# A nanobody against an Agriterribacter response regulator

The nanobody covered a patch of helices and adjoining loops on a response regulator from Agriterribacter, where hydrophobic side chains lay among charged and amide groups. All structures and outcomes here were computed predictions, not laboratory measurements.

Target sequence: MTGKKIFILDDDRDILDSMRMVLEFKGYTIHTSASVENLKHISEKDPDLLLIDLWMSGVDGSDICRQLKNNTQTRHIPVVIISANANIKELSLNCKADGYLSKPFEIDELLSTVQRYTSNT

Starting nanobody: QVQLVESGGGLVQAGGSLRLSCAASGSVSSAASMGWYRQAPGKQRELVATIIADFLPDYADSVKGRFTISRDNAKNTVYLQMNSLKPEDTAVYYCRHSTVVRREEYEYWGQGTQVTVSS

In silico complex, binder last:
């Protein structure tokens, strides 16, 4: 979907660069960050989708998701959590994520996931 | 490795205000979670408020609108502003810090500070 804005929070630069390249080729506008600090003012940026890696240095990504969903100014933003954790489905439900993406994933899985959660915005 | 020291507790009349401080010593990431829990006599310790970084707070329903958590990363200090206090807010308030290092979660607790709200 051209013009849809995706914000990706993951501290693995190789993963960020790979996802950005694939998604930009498909016409998405991609903002990447390795730090939760760049979520400051996320309500003003109002992305169409947040992709949050769960296991980052400093903070659990599931806690980030939960707090975004508990805030009236940000809970409308779709959140997909990304993790290699075998319990990702349960973690997704516990943090109120809209969906999840298991690592390792193929390019087609990434694209279908992003399309699914940006088509309703 | 991380030590947390609470201050600012005391006795206050219902409707009054107190400000709690928690100073952290040691290595605390600006992105890590800080928060406040409380425990009244005979009850389980319960969440009051948490903050990630200095801008992503969350509150228990019982304190929403009355309490404000804030964090000064330069001072390694988290604050809890408690307004419109009620006798049911009487408890020992504990500062909590949690962080993730190499996929392992670590948590640290302060010694607690007493808050007593008289009717």
């Amino acid at each position: 979907m051209t013009g849809k804005k995706i914000f990706i929070l993951d501290d693995d630069r190789d993963i960020l660069d790979s996802m950005r390249m694939v998604l930009e080729f498909k016409g998405y506008t991609i903002h990447t960050s390795a730090s939760v600090e760049n979520l400051k003012h996320i309500s003003e940026k109002d992305p169409d989708l947040l992709l949050i890696d769960l296991w980052m240095s400093g903070v659990d990504g599931s806690d980030i998701c939960r707090q975004l969903k508990n805030n009236t100014q940000t809970r409308h933003i779709p959140v997909v959590i990304i993790s290699a954790n075998a319990n990702i489905k349960e973690l997704s439900l516990n943090c109120k994520a809209d969906g999840y993406l298991s690592k390792p994933f193929e390019i087609d899985e990434l694209l279908s996931t992003v399309q699914r959660y940006t088509s309703n915005t | 490795q991380v030590q947390l020291v609470e201050s600012g507790g005391g006795l206050v009349q219902a409707g009054g205000s107190l400000r709690l401080s928690c100073a952290a010593s040691g290595s605390v990431s600006s992105a890590a979670s800080m928060g406040w829990y409380r425990q009244a006599p005979g009850k389980q310790r319960e969440l009051v408020a948490t903050i990630i970084a200095d801008f992503l707070p969350d509150y228990a329903d019982s304190v929403k609108g009355r309490f404000t958590i804030s964090r000064d990363n330069a001072k390694n200090t988290v604050y809890l502003q408690m307004n419109s206090l009620k006798p049911e807010d009487t408890a020992v308030y504990y500062c909590r810090h949690s962080t993730v290092v190499r996929r392992e979660e670590y948590e640290y607790w302060g010694q607690g500070t007493q808050v007593t709200v008289s009717s």

Numbering is sequential along each chain and follows no antibody scheme. The binder's CDR2 lay across the target helices bearing V36 to L39 and D63 to N70. CDR1 reached target E37, and CDR3 followed the target loop from W55 to D60.

1. A53H enlarged a CDR2 alanine that grazed target V36 and E37. The predicted verdict was reduced binding relative to the start. The variant could not be placed reliably, perhaps because there was little room for a ring.

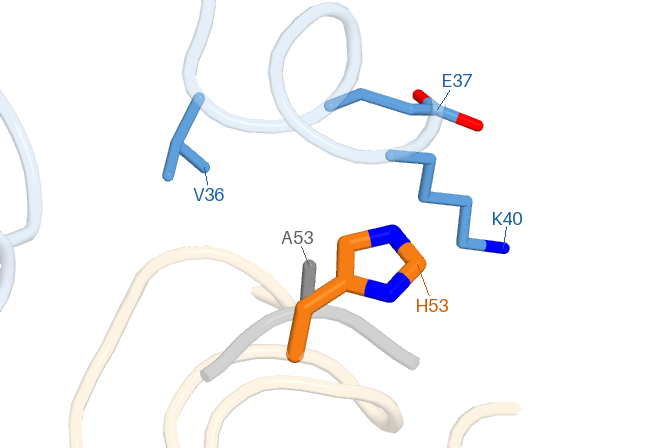
A53H is shown near target V36, E37 and K40, with the old side chain gray, the new one orange and target residues blue. Throughout, dashed lines are the polar contacts of just the one model drawn; only those that persist from model to model count as bonds in the text.

2. F55W replaced a CDR2 phenylalanine resting against target E37, L39 and K40. The computed call was better, and this became the best design so far. Tryptophan contacted target V36, L39, K40, I42 and L68 and hydrogen-bonded to the V36 backbone, while binder L56 also reached L68. The larger ring probably covered this hydrophobic patch more fully.

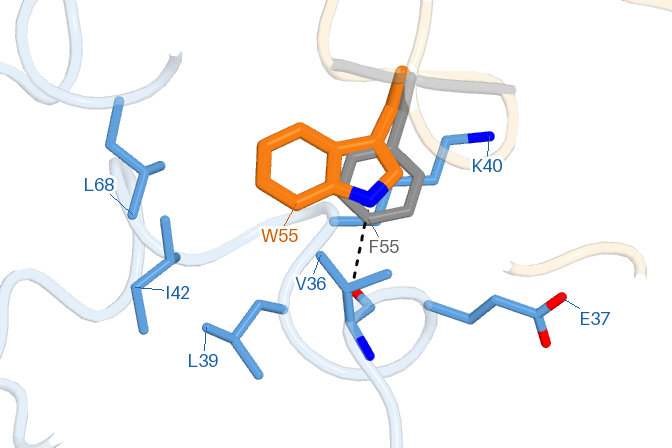
F55W is shown with target V36, E37, L39, K40, I42 and L68.

3. D58N neutralized a CDR2 aspartate that lay against target Q67 and N70 and hydrogen-bonded to the latter. The modelled interaction lost strength against the best design so far. Asparagine kept the hydrogen bond but no longer packed against N70, which may account for the loss.

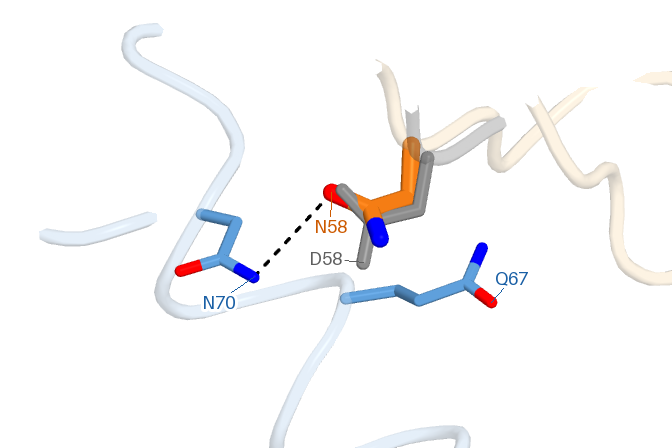
D58N is shown beside target Q67 and N70.

4. P57T replaced a CDR2 proline in marginal contact with target Q67. Predicted affinity turned out much lower. No dependable binding mode emerged, and so slight a contact could not explain the drop; proline may have held the loop in shape.

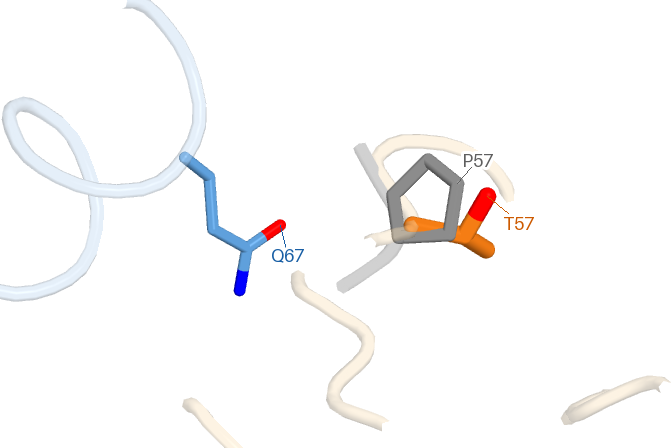
P57T is shown near target Q67.

5. D54G removed a CDR2 salt bridge to target K40, and T99V changed a CDR3 threonine that brushed target G58. Carrying both, the binder was expected to attach far less firmly. Its placement became uncertain. The lost charge pair or a looser backbone could have contributed, but neither mutation was tried alone.

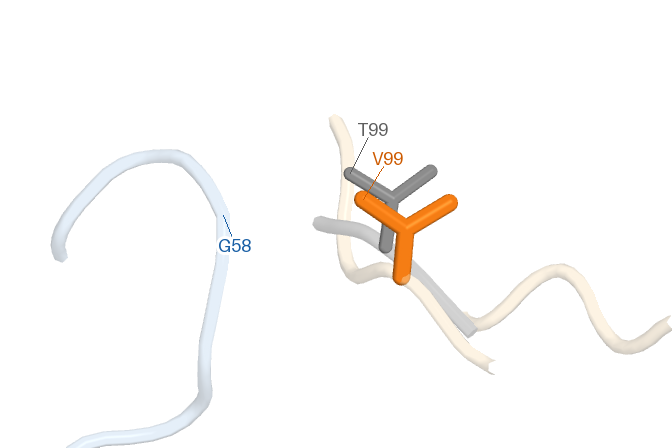
T99V is shown near target G58.

6. A53D put an acid in place of the alanine bordering target V36 and E37. The computed verdict was reduced binding. The aspartate sat near E37, and binder W55 lost its hydrogen bond to the target backbone. Repulsion was plausible, although the histidine result suggested that size mattered too.

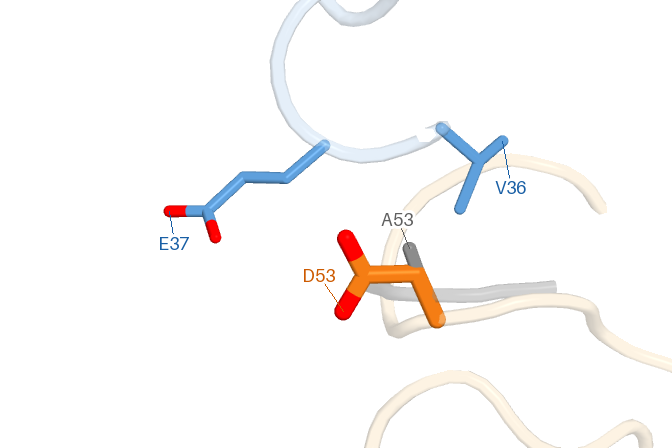
A53D is shown beside target V36 and E37.

7. S30A removed a CDR1 hydrogen bond to target E37, while L56F enlarged a CDR2 leucine nestled against target I64, Q67 and L68, its backbone bonded to Q67. The predicted call was far worse. No reliable complex emerged. Phenylalanine may have crowded the helix, but the two effects could not be separated.

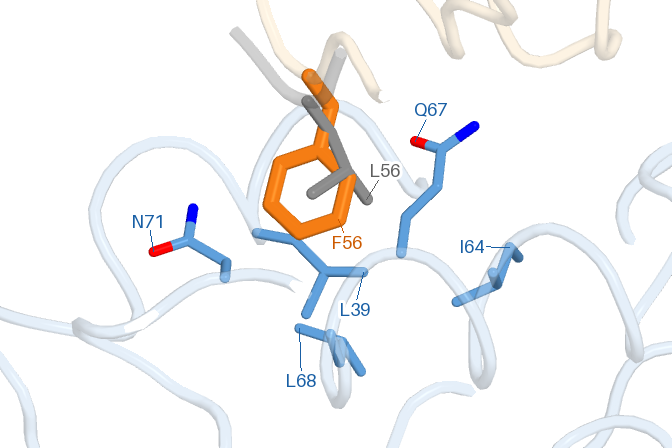
L56F is shown with target L39, I64, Q67, L68 and N71.

8. D58N, at the aspartate touching target Q67 and N70, was paired with V100T in CDR3, where valine lay against target V59 and D60. The modelled interaction lost strength. Threonine preserved a backbone hydrogen bond to target G58 but lost valine's packing, and asparagine retained only its Q67 contact. Since D58N was already unfavorable alone, the cost of V100T remained unclear.

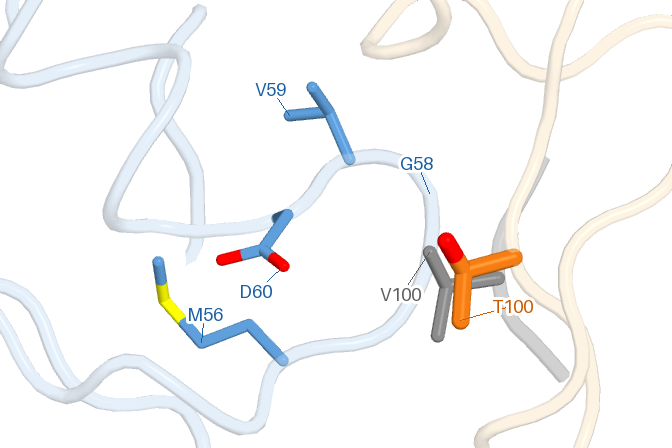
V100T is shown with target M56, G58, V59 and D60.

9. W55G removed the binder's ring from target V36, L39, K40, I42 and L68, and D58E lengthened the acid beside target Q67 and N70. Computed affinity came out much lower. The binder had no well-defined position. Losing so much hydrophobic surface was a likely cause, though glutamate may have contributed.

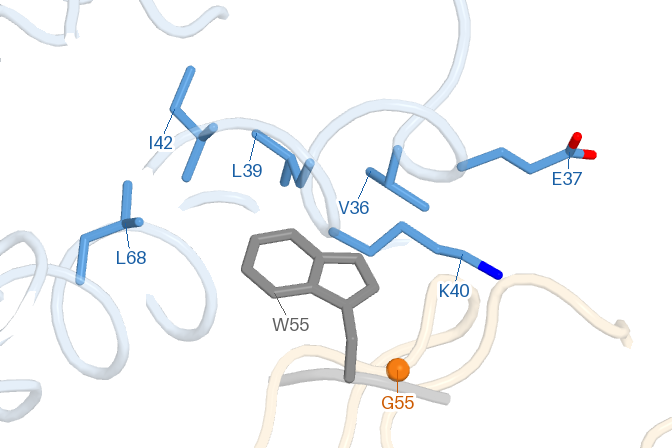
W55G is shown with target V36, E37, L39, K40, I42 and L68.

10. S33N changed a CDR1 serine with no consistent target contact, and R103G removed a CDR3 arginine that leaned on target W55. With both, the binder was predicted to attach more firmly, and they were carried forward. Asparagine hydrogen-bonded to target Q67, while glycine only skimmed the target tryptophan. The new bond may have helped, but neither mutation could be credited alone.

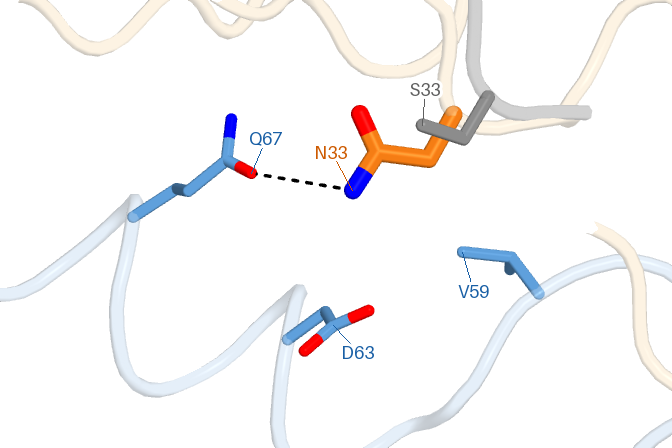
S33N is shown with target V59, D63 and Q67.

11. A31I enlarged a CDR1 alanine whose backbone hydrogen-bonded to target E37, and D58Y replaced the aspartate at target Q67 and N70. The predicted verdict was improved binding, making this the best design so far. Isoleucine contacted target V36, E37 and G58, while tyrosine spread across target R66, Q67 and N70. The backbone of binder Y59 also bonded to N70. Broader packing apparently outweighed the hydrogen bonds lost by binder S30 and W55.

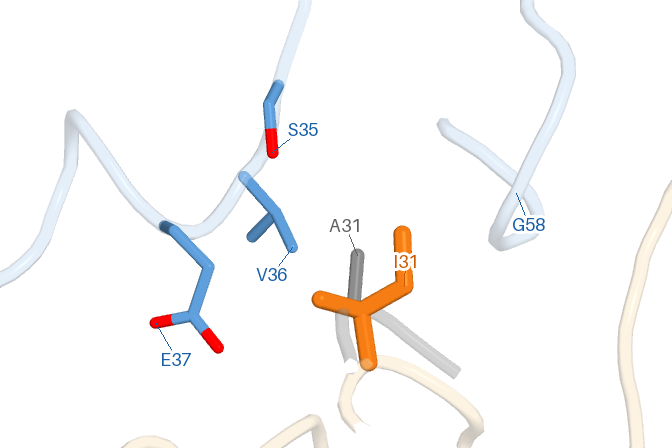
A31I is shown with target S35, V36, E37 and G58.

12. I52G removed a CDR2 side chain seated among target V36, V59, D63, I64 and Q67. The computed call was far worse. The variant found no convincing orientation, probably because the isoleucine had filled the hydrophobic center of the interface.

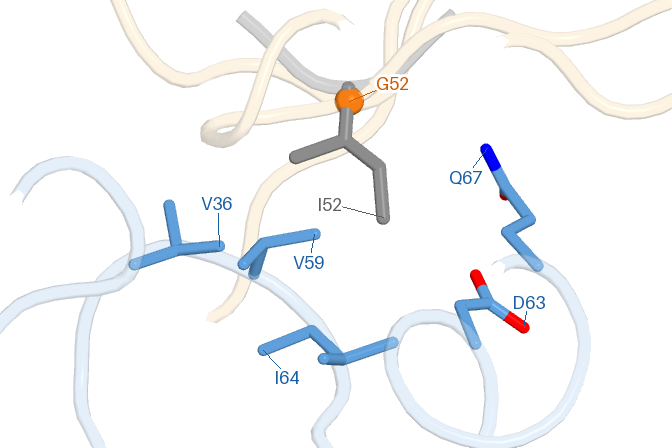
I52G is laid onto the earlier design's pose among target V36, V59, D63, I64 and Q67.

13. R102S shortened a CDR3 arginine at the fringe of target W55, M56 and S57. The modelled interaction kept about the same strength, and the mutation was not retained. Serine still brushed the target tryptophan, and the arginine had presumably contributed little.

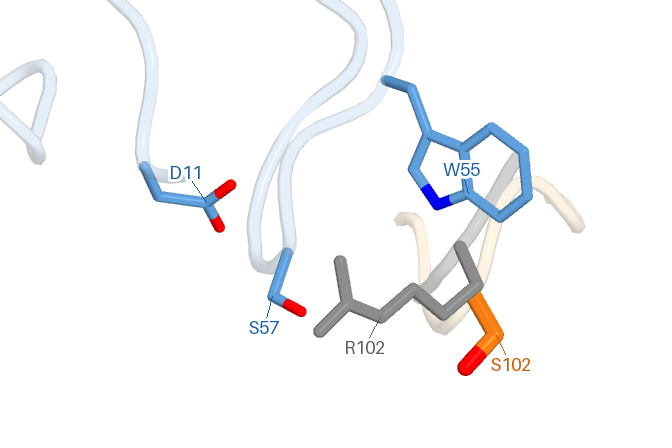
R102S is shown with target D11, W55 and S57.

14. W55Y exchanged the binder tryptophan, now resting on target V36, L39 and K40, for tyrosine. Predicted affinity turned out much lower. Tyrosine hydrogen-bonded to the V36 and K40 backbones but stopped packing against V36, and binder T50 lost its bond to target Q67. Burying a hydroxyl here may have cost more than the new bonds returned.

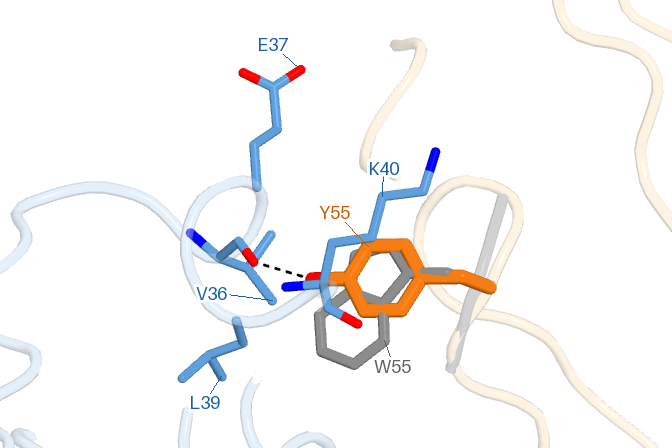
W55Y is shown with target V36, E37, L39 and K40.

15. I52V trimmed the isoleucine seated between the target's V36 and I64 helices, and L56S replaced the leucine against target I64, Q67 and L68. The binder was expected to attach far less firmly. It could not be positioned with confidence. Together the mutations probably stripped too much hydrophobic bulk, with each one's share unknown.

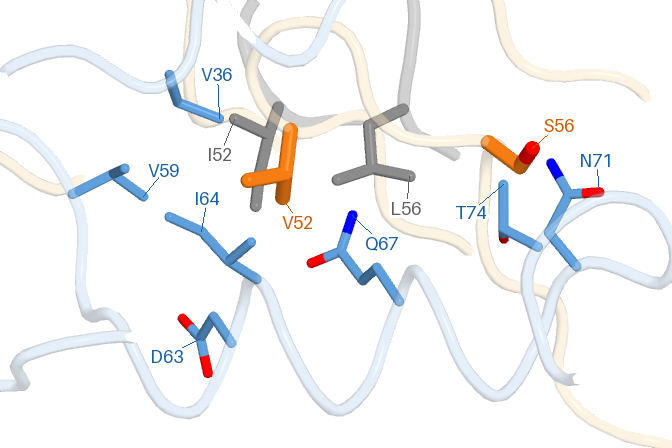
I52V and L56S are laid onto the earlier design's pose near target V36, V59, D63, I64 and Q67.

16. I51V shortened a CDR2 isoleucine that scarcely reached target Q67. The computed verdict was essentially unchanged binding, so isoleucine stayed. Valine made the same glancing contact, suggesting a peripheral role, and a new hydrogen bond from binder W55 to target E37 brought no evident benefit.

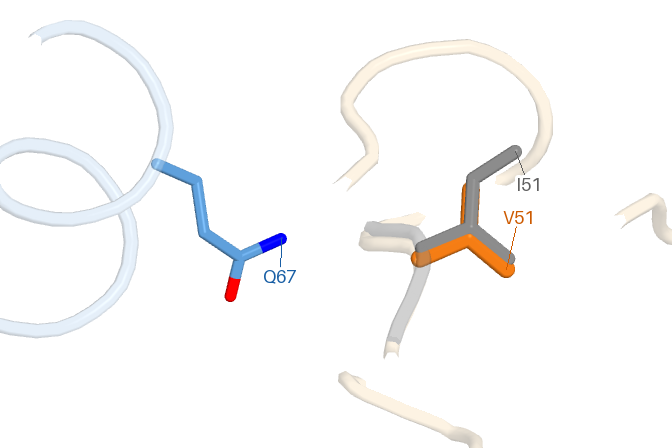
I51V is shown near target Q67.

17. Y58D restored aspartate where the binder's tyrosine covered target R66, Q67 and N70. The predicted call was worse. Aspartate regained its N70 hydrogen bond but missed R66, and binder T50 and Y59 lost their bonds to the helix. This reversal isolated a benefit of tyrosine, probably its broad face.

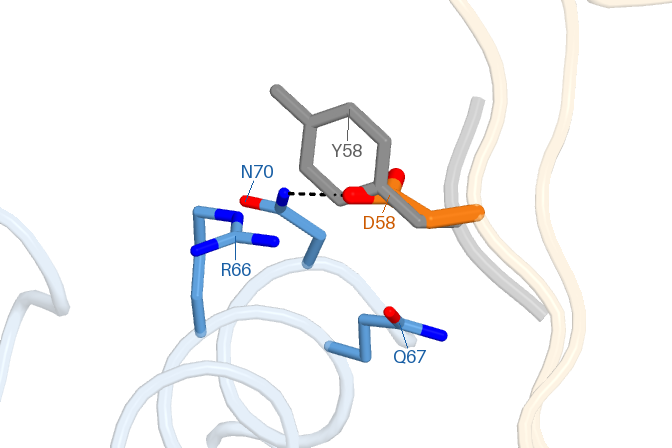
Y58D is shown with target R66, Q67 and N70.

18. N33L replaced the asparagine now hydrogen-bonded to target D63 and Q67, while W55F shrank the ring on target V36, L39 and K40. The modelled interaction roughly held its strength, and neither mutation was kept. Leucine made only faint contact, phenylalanine lay against target E37, L39 and K40, and binder T99 bonded to the target G58 backbone. Given tryptophan's earlier advantage, either the mutations offset each other or that advantage had faded in this background.

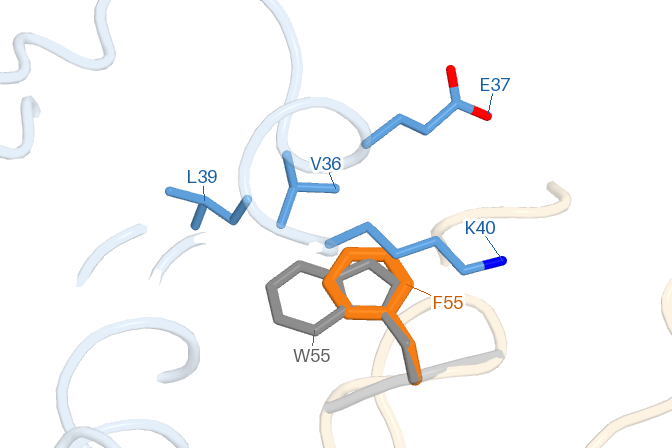
W55F is shown with target V36, E37, L39 and K40.

19. I31Y replaced the isoleucine against target V36, E37 and G58, and G103N added a side chain where glycine skimmed target W55. Computed affinity came out lower. Tyrosine lost the G58 contact, while asparagine settled against the target tryptophan. The ring may have fitted less snugly, but the two mutations were not separated.

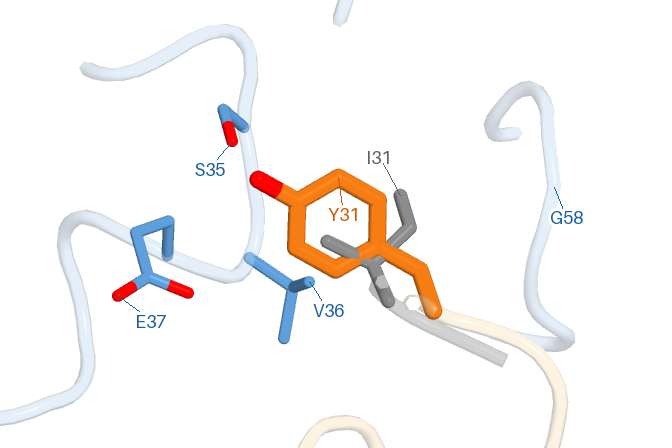
I31Y is shown with target S35, V36, E37 and G58.

The best design overall was variant 11, carrying A31I, S33N, F55W, D58Y and R103G. It was predicted to bind far better than the start, with moderate confidence in its interface.

Final nanobody: QVQLVESGGGLVQAGGSLRLSCAASGSVSSIANMGWYRQAPGKQRELVATIIADWLPYYADSVKGRFTISRDNAKNTVYLQMNSLKPEDTAVYYCRHSTVVRGEEYEYWGQGTQVTVSS

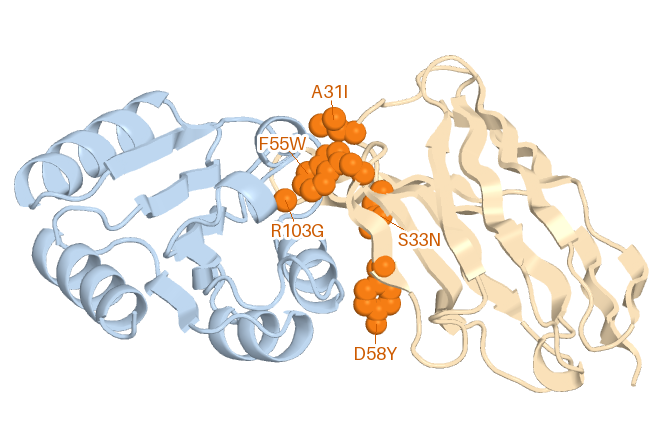
The final complex is shown with the target pale blue, the binder pale orange and side chains that differ from the start as orange spheres.

For this target, the predictions favored a hydrophobic CDR2 core: I52 at the center, L56 against the helix, tryptophan at 55 (or phenylalanine, alongside N33L), and tyrosine at 58 across target R66, Q67 and N70. Around that core, binder I31 added packing, N33 and T50 hydrogen-bonded to target Q67, D54 paired with target K40, and V100 joined the target loop backbone to backbone, though their individual contributions were not isolated. The predictions also favored keeping binder position 53 small and 57 a proline, while 51 and 102 tolerated the shorter residues tried. They argued against hollowing out the core, adding an acid at 53 beside target E37, or trading packing for hydrogen bonds at binder positions 55 and 58.